# Redesigning a minibinder against a DUF982 protein

The target is a DUF982 domain-containing protein from the Rhizobium/Agrobacterium group, and the sequence used here may be a single domain of it. The binding site combines a helical surface with an exposed β-strand that leads into the C-terminal tail. The binder is an 83-residue minibinder built around a β-sheet.

Target sequence: MMVVPGDWMYGLEVWLPGQAHPVDVKSTNEASALLAERWPVTFGPAFEYALATCAAVTEGQLPAEEARQALVEAAIAVGIVCTQRVQGAPAAPRL

Starting binder: MKIKESFEFEFDGYKIEISLEETSSGNLYLKAEIYDKDGNLLYIHWGSANEPEFEIRVPDSTLVVRIIKIKDDEYKLIVREVN

All structures and outcomes here are computed rather than measured, so every statement about binding is a prediction from a modelled interface.

At the start, binder strand 4 pairs with the target's strand through backbone hydrogen bonds: Leu42 with target Val86, Ile44 with target Gln84, and Trp46 with target Cys82. Binder Thr23 and Tyr29 meet the helix carrying target Glu73 and Ile76, while binder Arg57 lies against the tail. Each design is made from, and compared with, the best one so far, called the parent. Substitutions are always in the binder.

## Arg57Glu

Arg57Glu leaves the prediction about where it was. In the parent, this strand 5 arginine rests against target Pro93, Arg94 and Leu95 and hydrogen-bonds to the Arg94 backbone. The model cannot place the glutamate version with confidence, so the effect of reversing the charge is unclear. Arg57 stays.

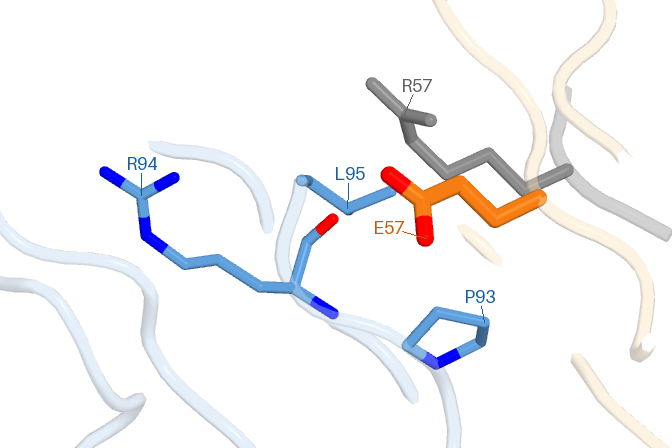
Arg57Glu beside target Pro93, Arg94 and Leu95, with the old side chain in gray, the new one in orange and target residues in blue. These views use one predicted model apiece and draw its polar contacts as dashes; the description keeps to bonds found in a majority of the models.

## Leu42Tyr

With Leu42Tyr, the modelled interface is essentially unchanged. Like leucine, tyrosine keeps the backbone bond to target Val86 and touches target Ala89, and its ring also reaches target Pro90. Binder Thr23, Tyr43 and His45 pick up contacts, but Tyr43 loses its hydrogen bond to the target's Pro90 backbone. The gains and the loss may cancel, and the parent is kept.

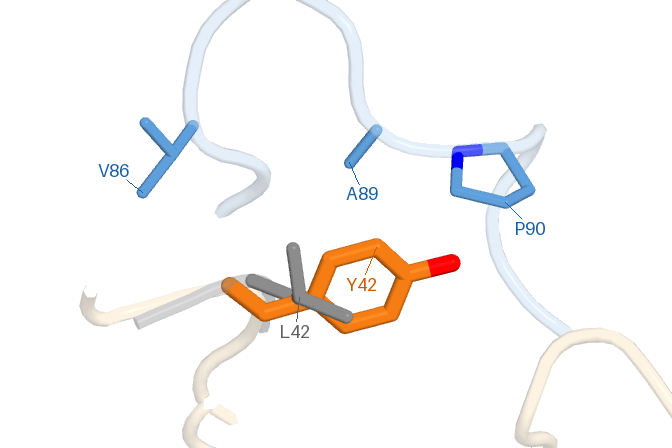
Leu42Tyr with target Val86, Ala89 and Pro90.

## Leu42Ala

Leu42Ala also finishes level with the parent in the prediction. The small side chain gives up the contact with target Ala89, while the backbone bond to target Val86 survives. Since larger and smaller residues perform alike, this position probably contributes mainly through its backbone. Leucine remains.

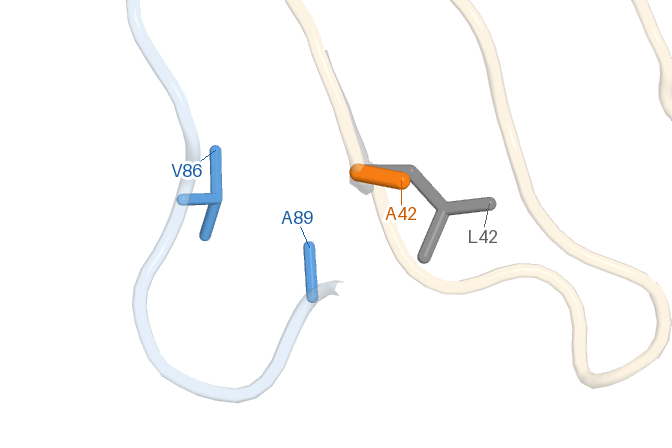
Leu42Ala with target Val86 and Ala89.

## His45Met

His45Met improves the modelled interface. Both side chains lie against target Thr83, in the middle of the strand pairing. Elsewhere, binder Leu42 gains target Pro90 and binder Arg57 loses target Leu95. These shifts do not clearly explain the gain, though flexible, nonpolar methionine may fit against the threonine better than a polar ring does. This design becomes the parent.

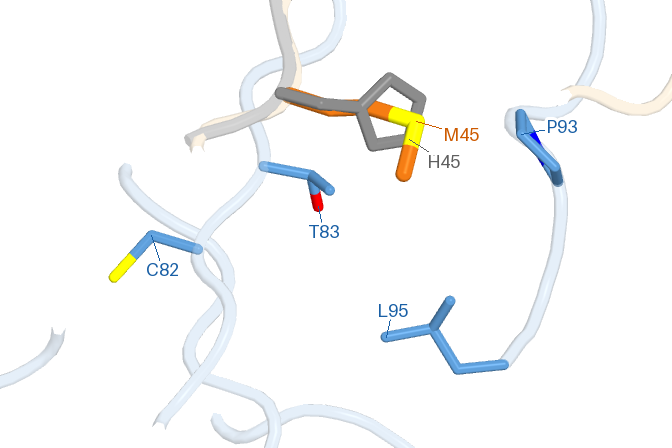
His45Met with target Cys82, Thr83, Pro93 and Leu95.

## Tyr29Val and Arg57Met

The design combining Tyr29Val and Arg57Met comes out ahead in the prediction. On strand 3, valine keeps the tyrosine's contact with target Ile76, offering a compact hydrophobic partner that also suits a β-strand. Arg57 touches only target Pro93 in this parent, whereas methionine extends along target Pro93, Arg94 and Leu95. Binder Leu42 loses target Pro90. Either substitution could account for the gain, and both are carried forward.

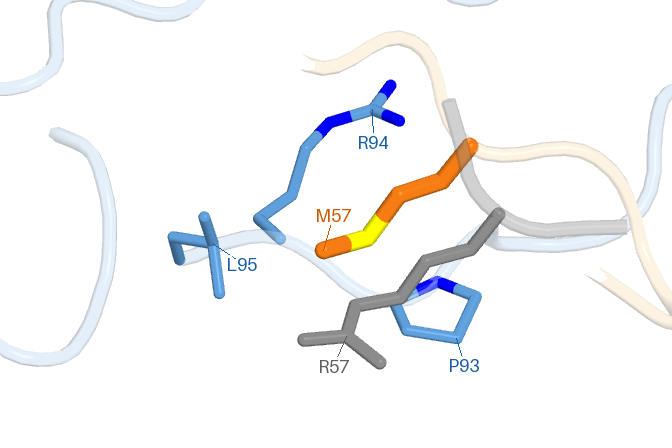
Arg57Met with target Pro93, Arg94 and Leu95.

## Ser24Arg

Ser24Arg makes the binder more likely to bind, by the model. The loop serine only grazes target Glu73. Arginine lies against target Tyr49 and Glu73, forms salt bridges with target Glu66 and Glu73, and adds a hydrogen bond from its backbone to Glu73. Its length plausibly lets it cover helical surface that serine cannot reach, and its charge is compatible with this acidic patch. Arg24 joins the parent.

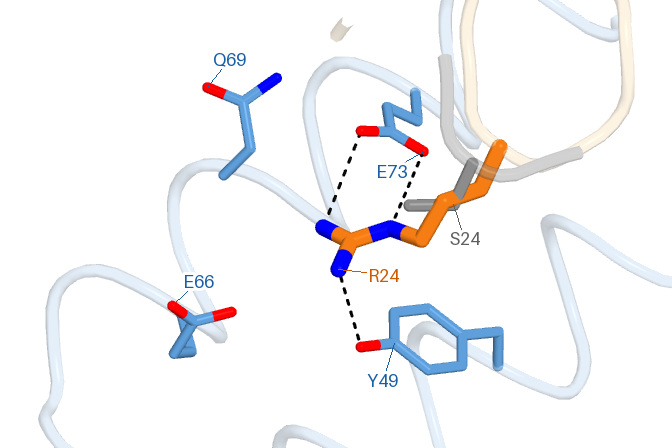
Ser24Arg with target Tyr49, Glu66, Gln69 and Glu73.

## Met57Glu

Met57Glu makes no appreciable difference to the prediction. Methionine now touches only target Pro93. Glutamate touches both Pro93 and Arg94, and binder Met45 gains target Leu95. Although an acid near target Arg94 looks attractive, no salt bridge appears, which may be why nothing is gained. Met57 is retained.

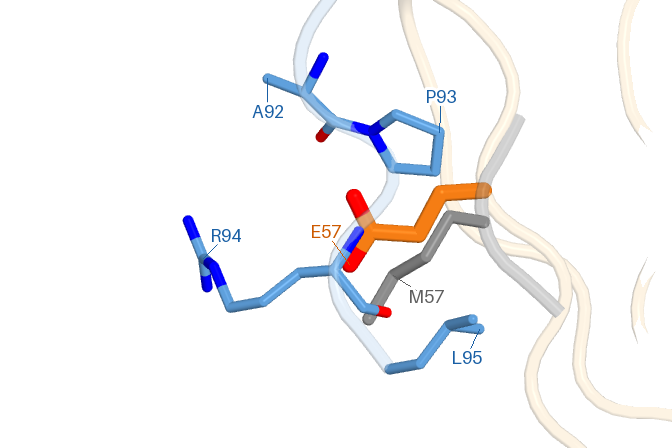
Met57Glu with target Ala92, Pro93, Arg94 and Leu95.

## Ser25His and Glu55Asp

Together, Ser25His and Glu55Asp are computed to be favorable. Ser25 only skims target Pro45 and Ala46, while the histidine ring settles against target Ala46 and Tyr49. On strand 5, Glu55 has no stable partner, and aspartate merely brushes target Leu95. Binder Tyr43 gains target Ala92, and binder Arg24 loses its backbone bond to target Glu73. The histidine's added surface is the more obvious explanation, but the substitutions are not tested separately. Both enter the parent.

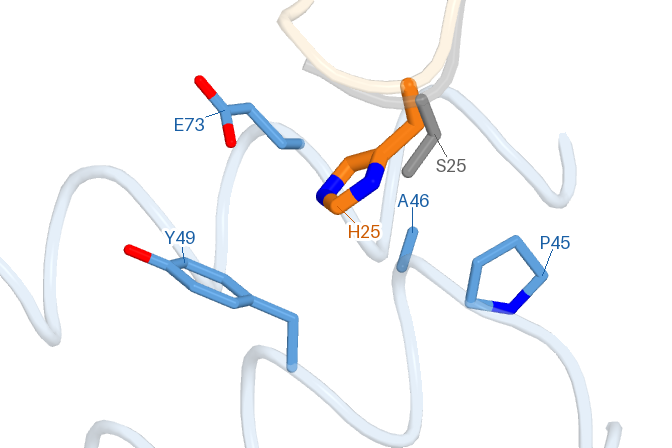
Ser25His with target Pro45, Ala46, Tyr49 and Glu73.

## Tyr43Leu and Ile44Ser

Tyr43Leu with Ile44Ser leaves the modelled interface no better or worse. Leucine preserves the tyrosine's contact with target Arg85 and exchanges target Ala92 for Ala89. Serine keeps the backbone bond to target Gln84 but loses isoleucine's side-chain contact with it, and binder Leu42 regains target Pro90. Intact strand pairing and a hydrophobic residue against Arg85 may be enough here. The parent stands.

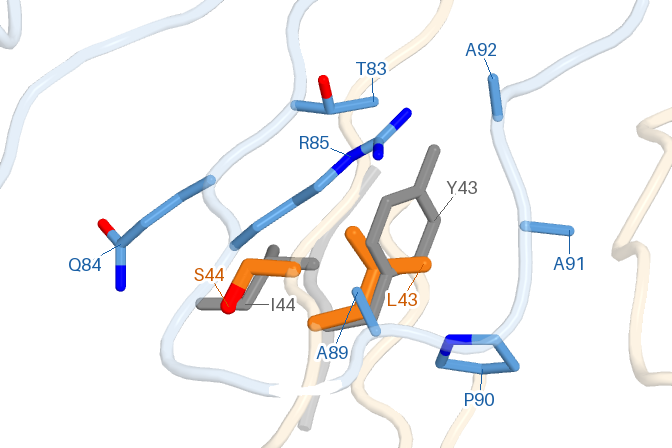
Tyr43Leu and Ile44Ser with target Thr83, Gln84, Arg85 and Ala89 to Ala92.

## Phe54Tyr

The modelled interface improves with Phe54Tyr. This strand 5 phenylalanine has no lasting contact with the target, but tyrosine, longer by a hydroxyl group, reaches target Val81. Binder Tyr43 gains target Gln84, and binder Pro59 comes against target Arg85. Meanwhile, binder Leu42, Tyr43 and Met57 let go of the tail at target Ala89, Ala92 and Pro93, respectively. The pattern suggests that a close fit along the target's strand is worth more than contact with its tail. This is the new parent.

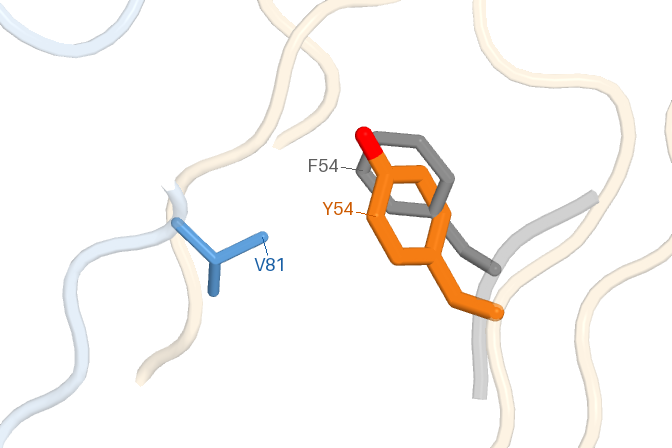
Phe54Tyr with target Val81.

## Arg24Met and Leu28Tyr

Pairing Arg24Met with Leu28Tyr gives about the same prediction as the parent. Methionine gives up arginine's salt bridges to target Glu66 and Glu73 and its hydrogen bond to target Tyr49. It still lies against Tyr49, and its backbone bonds to Glu73. Leucine and tyrosine at position 28 both just graze target Ile76, and binder Met1 gains target Glu73. Unless these other changes mask a loss, reach may matter as much as charge at position 24. Neither substitution is kept.

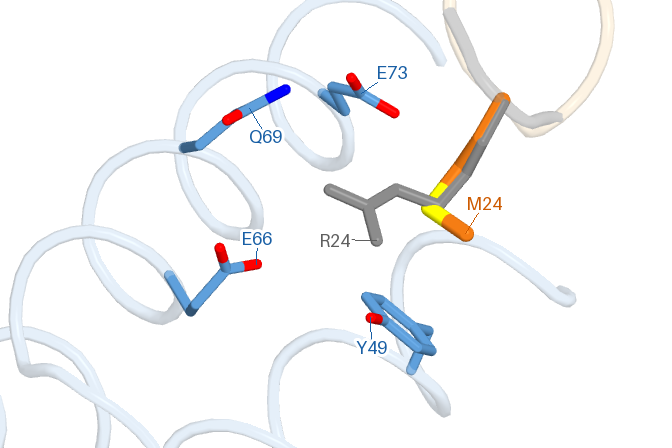
Arg24Met with target Tyr49, Glu66, Gln69 and Glu73.

## Thr23Asp

Thr23Asp comes out behind in the prediction. Both residues sit on strand 2 against target Glu73, so the substitution brings two negative charges together, a likely source of repulsion. Binder His25 gains contact and a hydrogen bond with Glu73, but binder Asn27 loses target Ala77 and binder Pro59 loses target Arg85. Threonine stays.

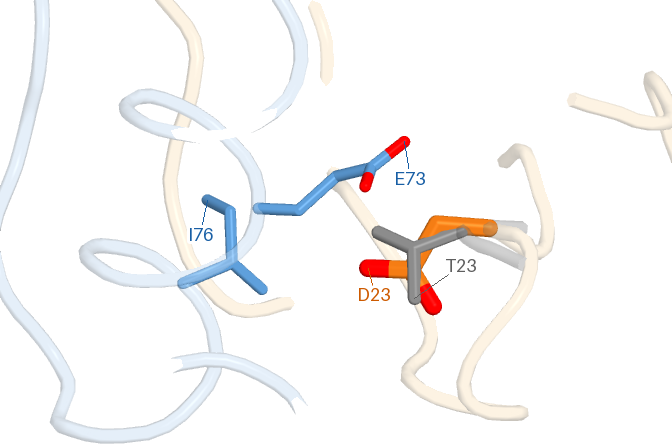
Thr23Asp with target Glu73 and Ile76.

## Leu42Ala and Asp60Leu

With Leu42Ala and Asp60Leu, the modelled interface deteriorates sharply. Position 42 keeps its backbone bond to target Val86. The loop residue Asp60 lies at the edge of contact with target Arg85, whereas leucine finds no steady partner. Binder Pro59 also loses Arg85, although binder Ser48 gains a hydrogen bond to the backbone of target Ile76.

Leu42Ala alone was neutral in an earlier parent, so suspicion falls on Asp60Leu, though this design does not isolate it. Aspartate may attract the target's arginine or help shape the loop. Both substitutions are dropped.

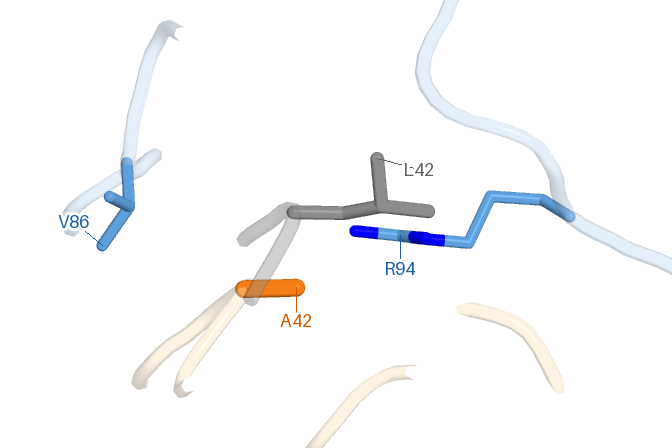
Leu42Ala with target Val86 and Arg94.

## Tyr43Gln and Ile44Thr

The combination of Tyr43Gln and Ile44Thr is computed to be unfavorable. Tyrosine now covers target Thr83, Gln84 and Arg85, which glutamine only brushes, along with target Ala89. Threonine holds the backbone bond to Gln84 without isoleucine's side-chain contact. Binder Trp46 loses target Thr83, and binder Pro59 loses target Arg85. Serine at 44 was tolerated earlier alongside Leu43, so the polar replacement at 43 is the likelier cause. The parent is unchanged.

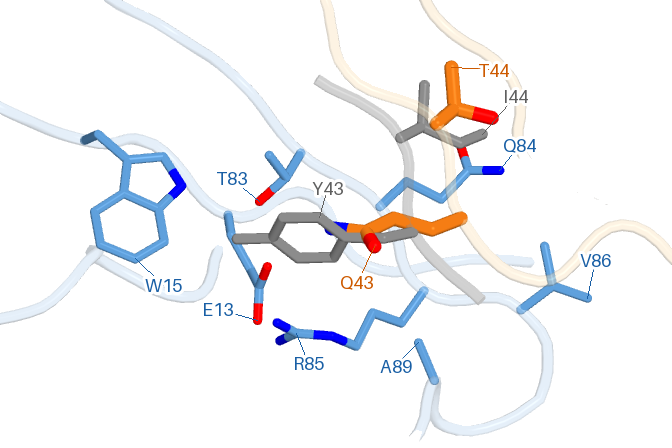
Tyr43Gln and Ile44Thr with target Glu13, Trp15, Thr83 to Val86 and Ala89.

## Ile78Glu

Ile78Glu is neutral in the prediction. Neither side chain at this strand 7 position makes a sustained contact with the target, which probably explains why so different a residue has so little effect. Isoleucine is kept.

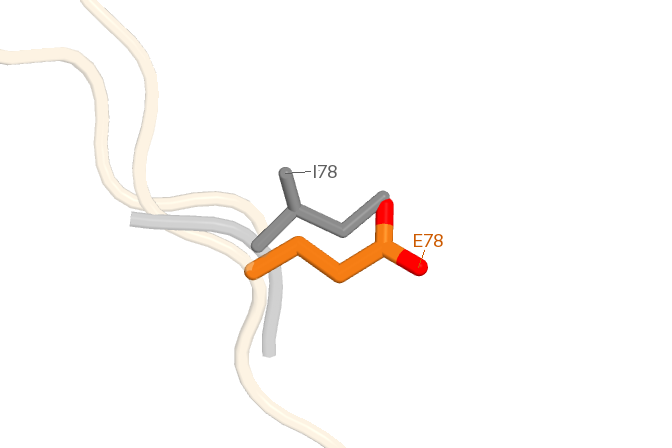
Ile78Glu, with no target residue close enough to be drawn.

## Met57Glu in the Tyr54 parent

This time Met57Glu leaves the binder less likely to bind, by the model. Neither residue has a steady target contact, so direct interactions do not explain the result. The losses are elsewhere: binder Tyr43, Met45 and Pro59 separate from target Gln84, Val81 and Arg85, respectively. The effect may be indirect, and it shows that a substitution tolerated in one parent can be costly in another. Met57 remains.

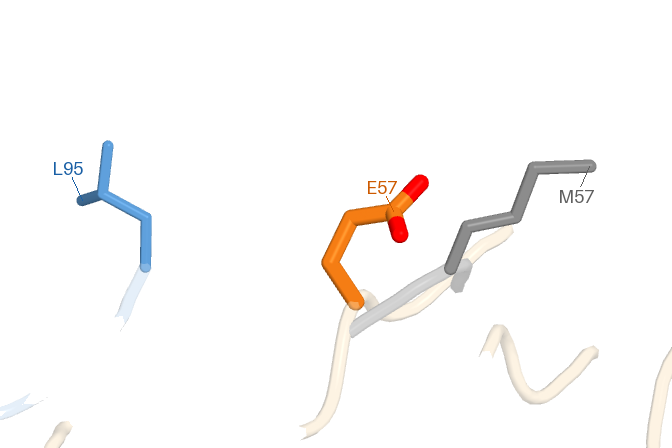
Met57Glu near target Leu95, with the old binder laid onto the new pose.

## Tyr43His and Ile44Leu

Tyr43His with Ile44Leu falls behind the parent in the prediction. Histidine retains target Thr83 but loses the tyrosine's contacts with target Gln84 and Arg85. Leucine preserves both the backbone bond and the side-chain contact with Gln84. Again, binder Trp46 loses target Thr83 and binder Pro59 loses target Arg85. Because position 44 keeps its interactions, the smaller, more polar ring at 43 is the probable cause. Neither substitution is adopted.

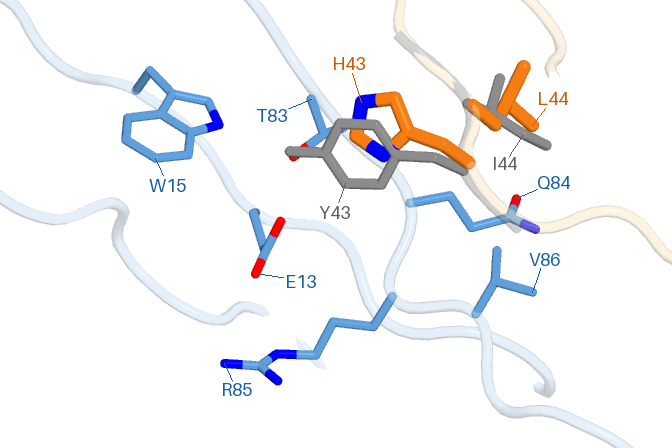
Tyr43His and Ile44Leu with target Glu13, Trp15 and Thr83 to Val86.

## Asn27Asp

The modelled interface holds steady with Asn27Asp. On strand 3, the similarly shaped aspartate keeps asparagine's contact with target Ala77. The charge is presumably tolerated because its partner is neutral, unlike the glutamate facing binder position 23. Asn27 stays.

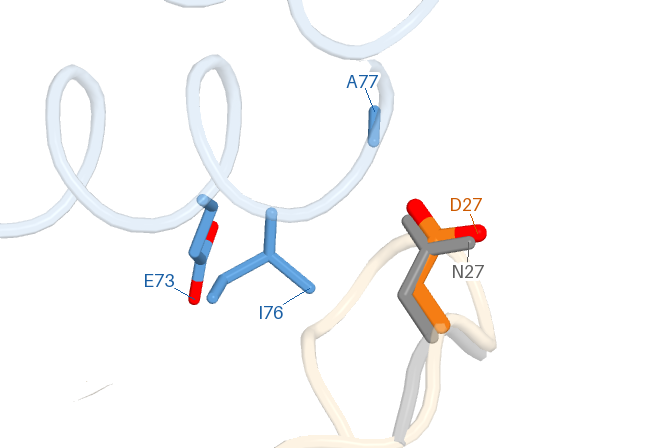
Asn27Asp with target Glu73, Ile76 and Ala77.

## The best design

The best design overall is the parent produced by Phe54Tyr. It carries Ser24Arg, Ser25His, Tyr29Val, His45Met, Phe54Tyr, Glu55Asp and Arg57Met. It comes out far ahead of the starting binder in the prediction, and its interface is modelled with confidence.

Final binder: MKIKESFEFEFDGYKIEISLEETRHGNLVLKAEIYDKDGNLLYIMWGSANEPEYDIMVPDSTLVVRIIKIKDDEYKLIVREVN

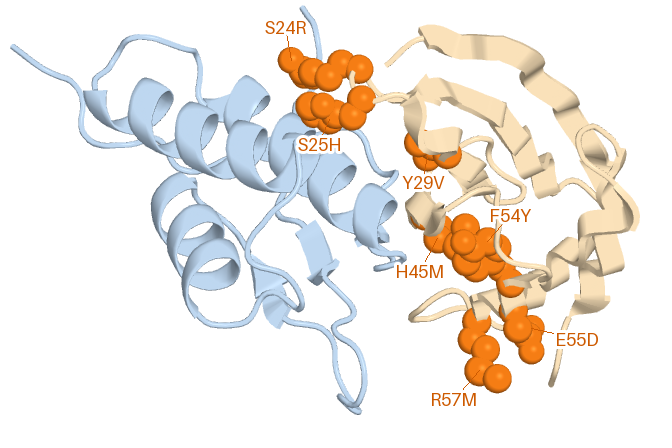
The whole final complex, with the target in pale blue, the binder in pale orange and the side chains that differ from the start as orange spheres.

## What this target wants from a binder

The predictions favor a binder that pairs with the target's exposed strand and covers it with largely hydrophobic side chains. Binder positions 42, 44 and 46 supply the backbone bonds, and position 42 accepts side chains of varied size. Trp46, never varied, lies against target Leu12, Val72 and Cys82 to Gln84. Met45 and Tyr54 cover target Val81, with Met45 also on Thr83. Position 43 appears to need a large, mostly nonpolar residue against target Arg85, such as tyrosine or perhaps leucine.

On the helices, the predictions favor a long side chain at binder position 24 that reaches target Tyr49, with arginine also matching target Glu66 and Glu73. His25 against target Ala46 and Tyr49, and Val29 against target Ile76, fit well, although each arrived with another substitution. Extra contact with the target's tail brings no consistent predicted benefit.

The results argue against an acid at binder position 23, glutamate at 57 in the final background, and probably glutamine or histidine at 43 and leucine at 60. Every design that falls behind also loses the contact between binder Pro59 and target Arg85. That loss may be a symptom rather than a cause, but the predictions favor designs that keep this end of the interface closed.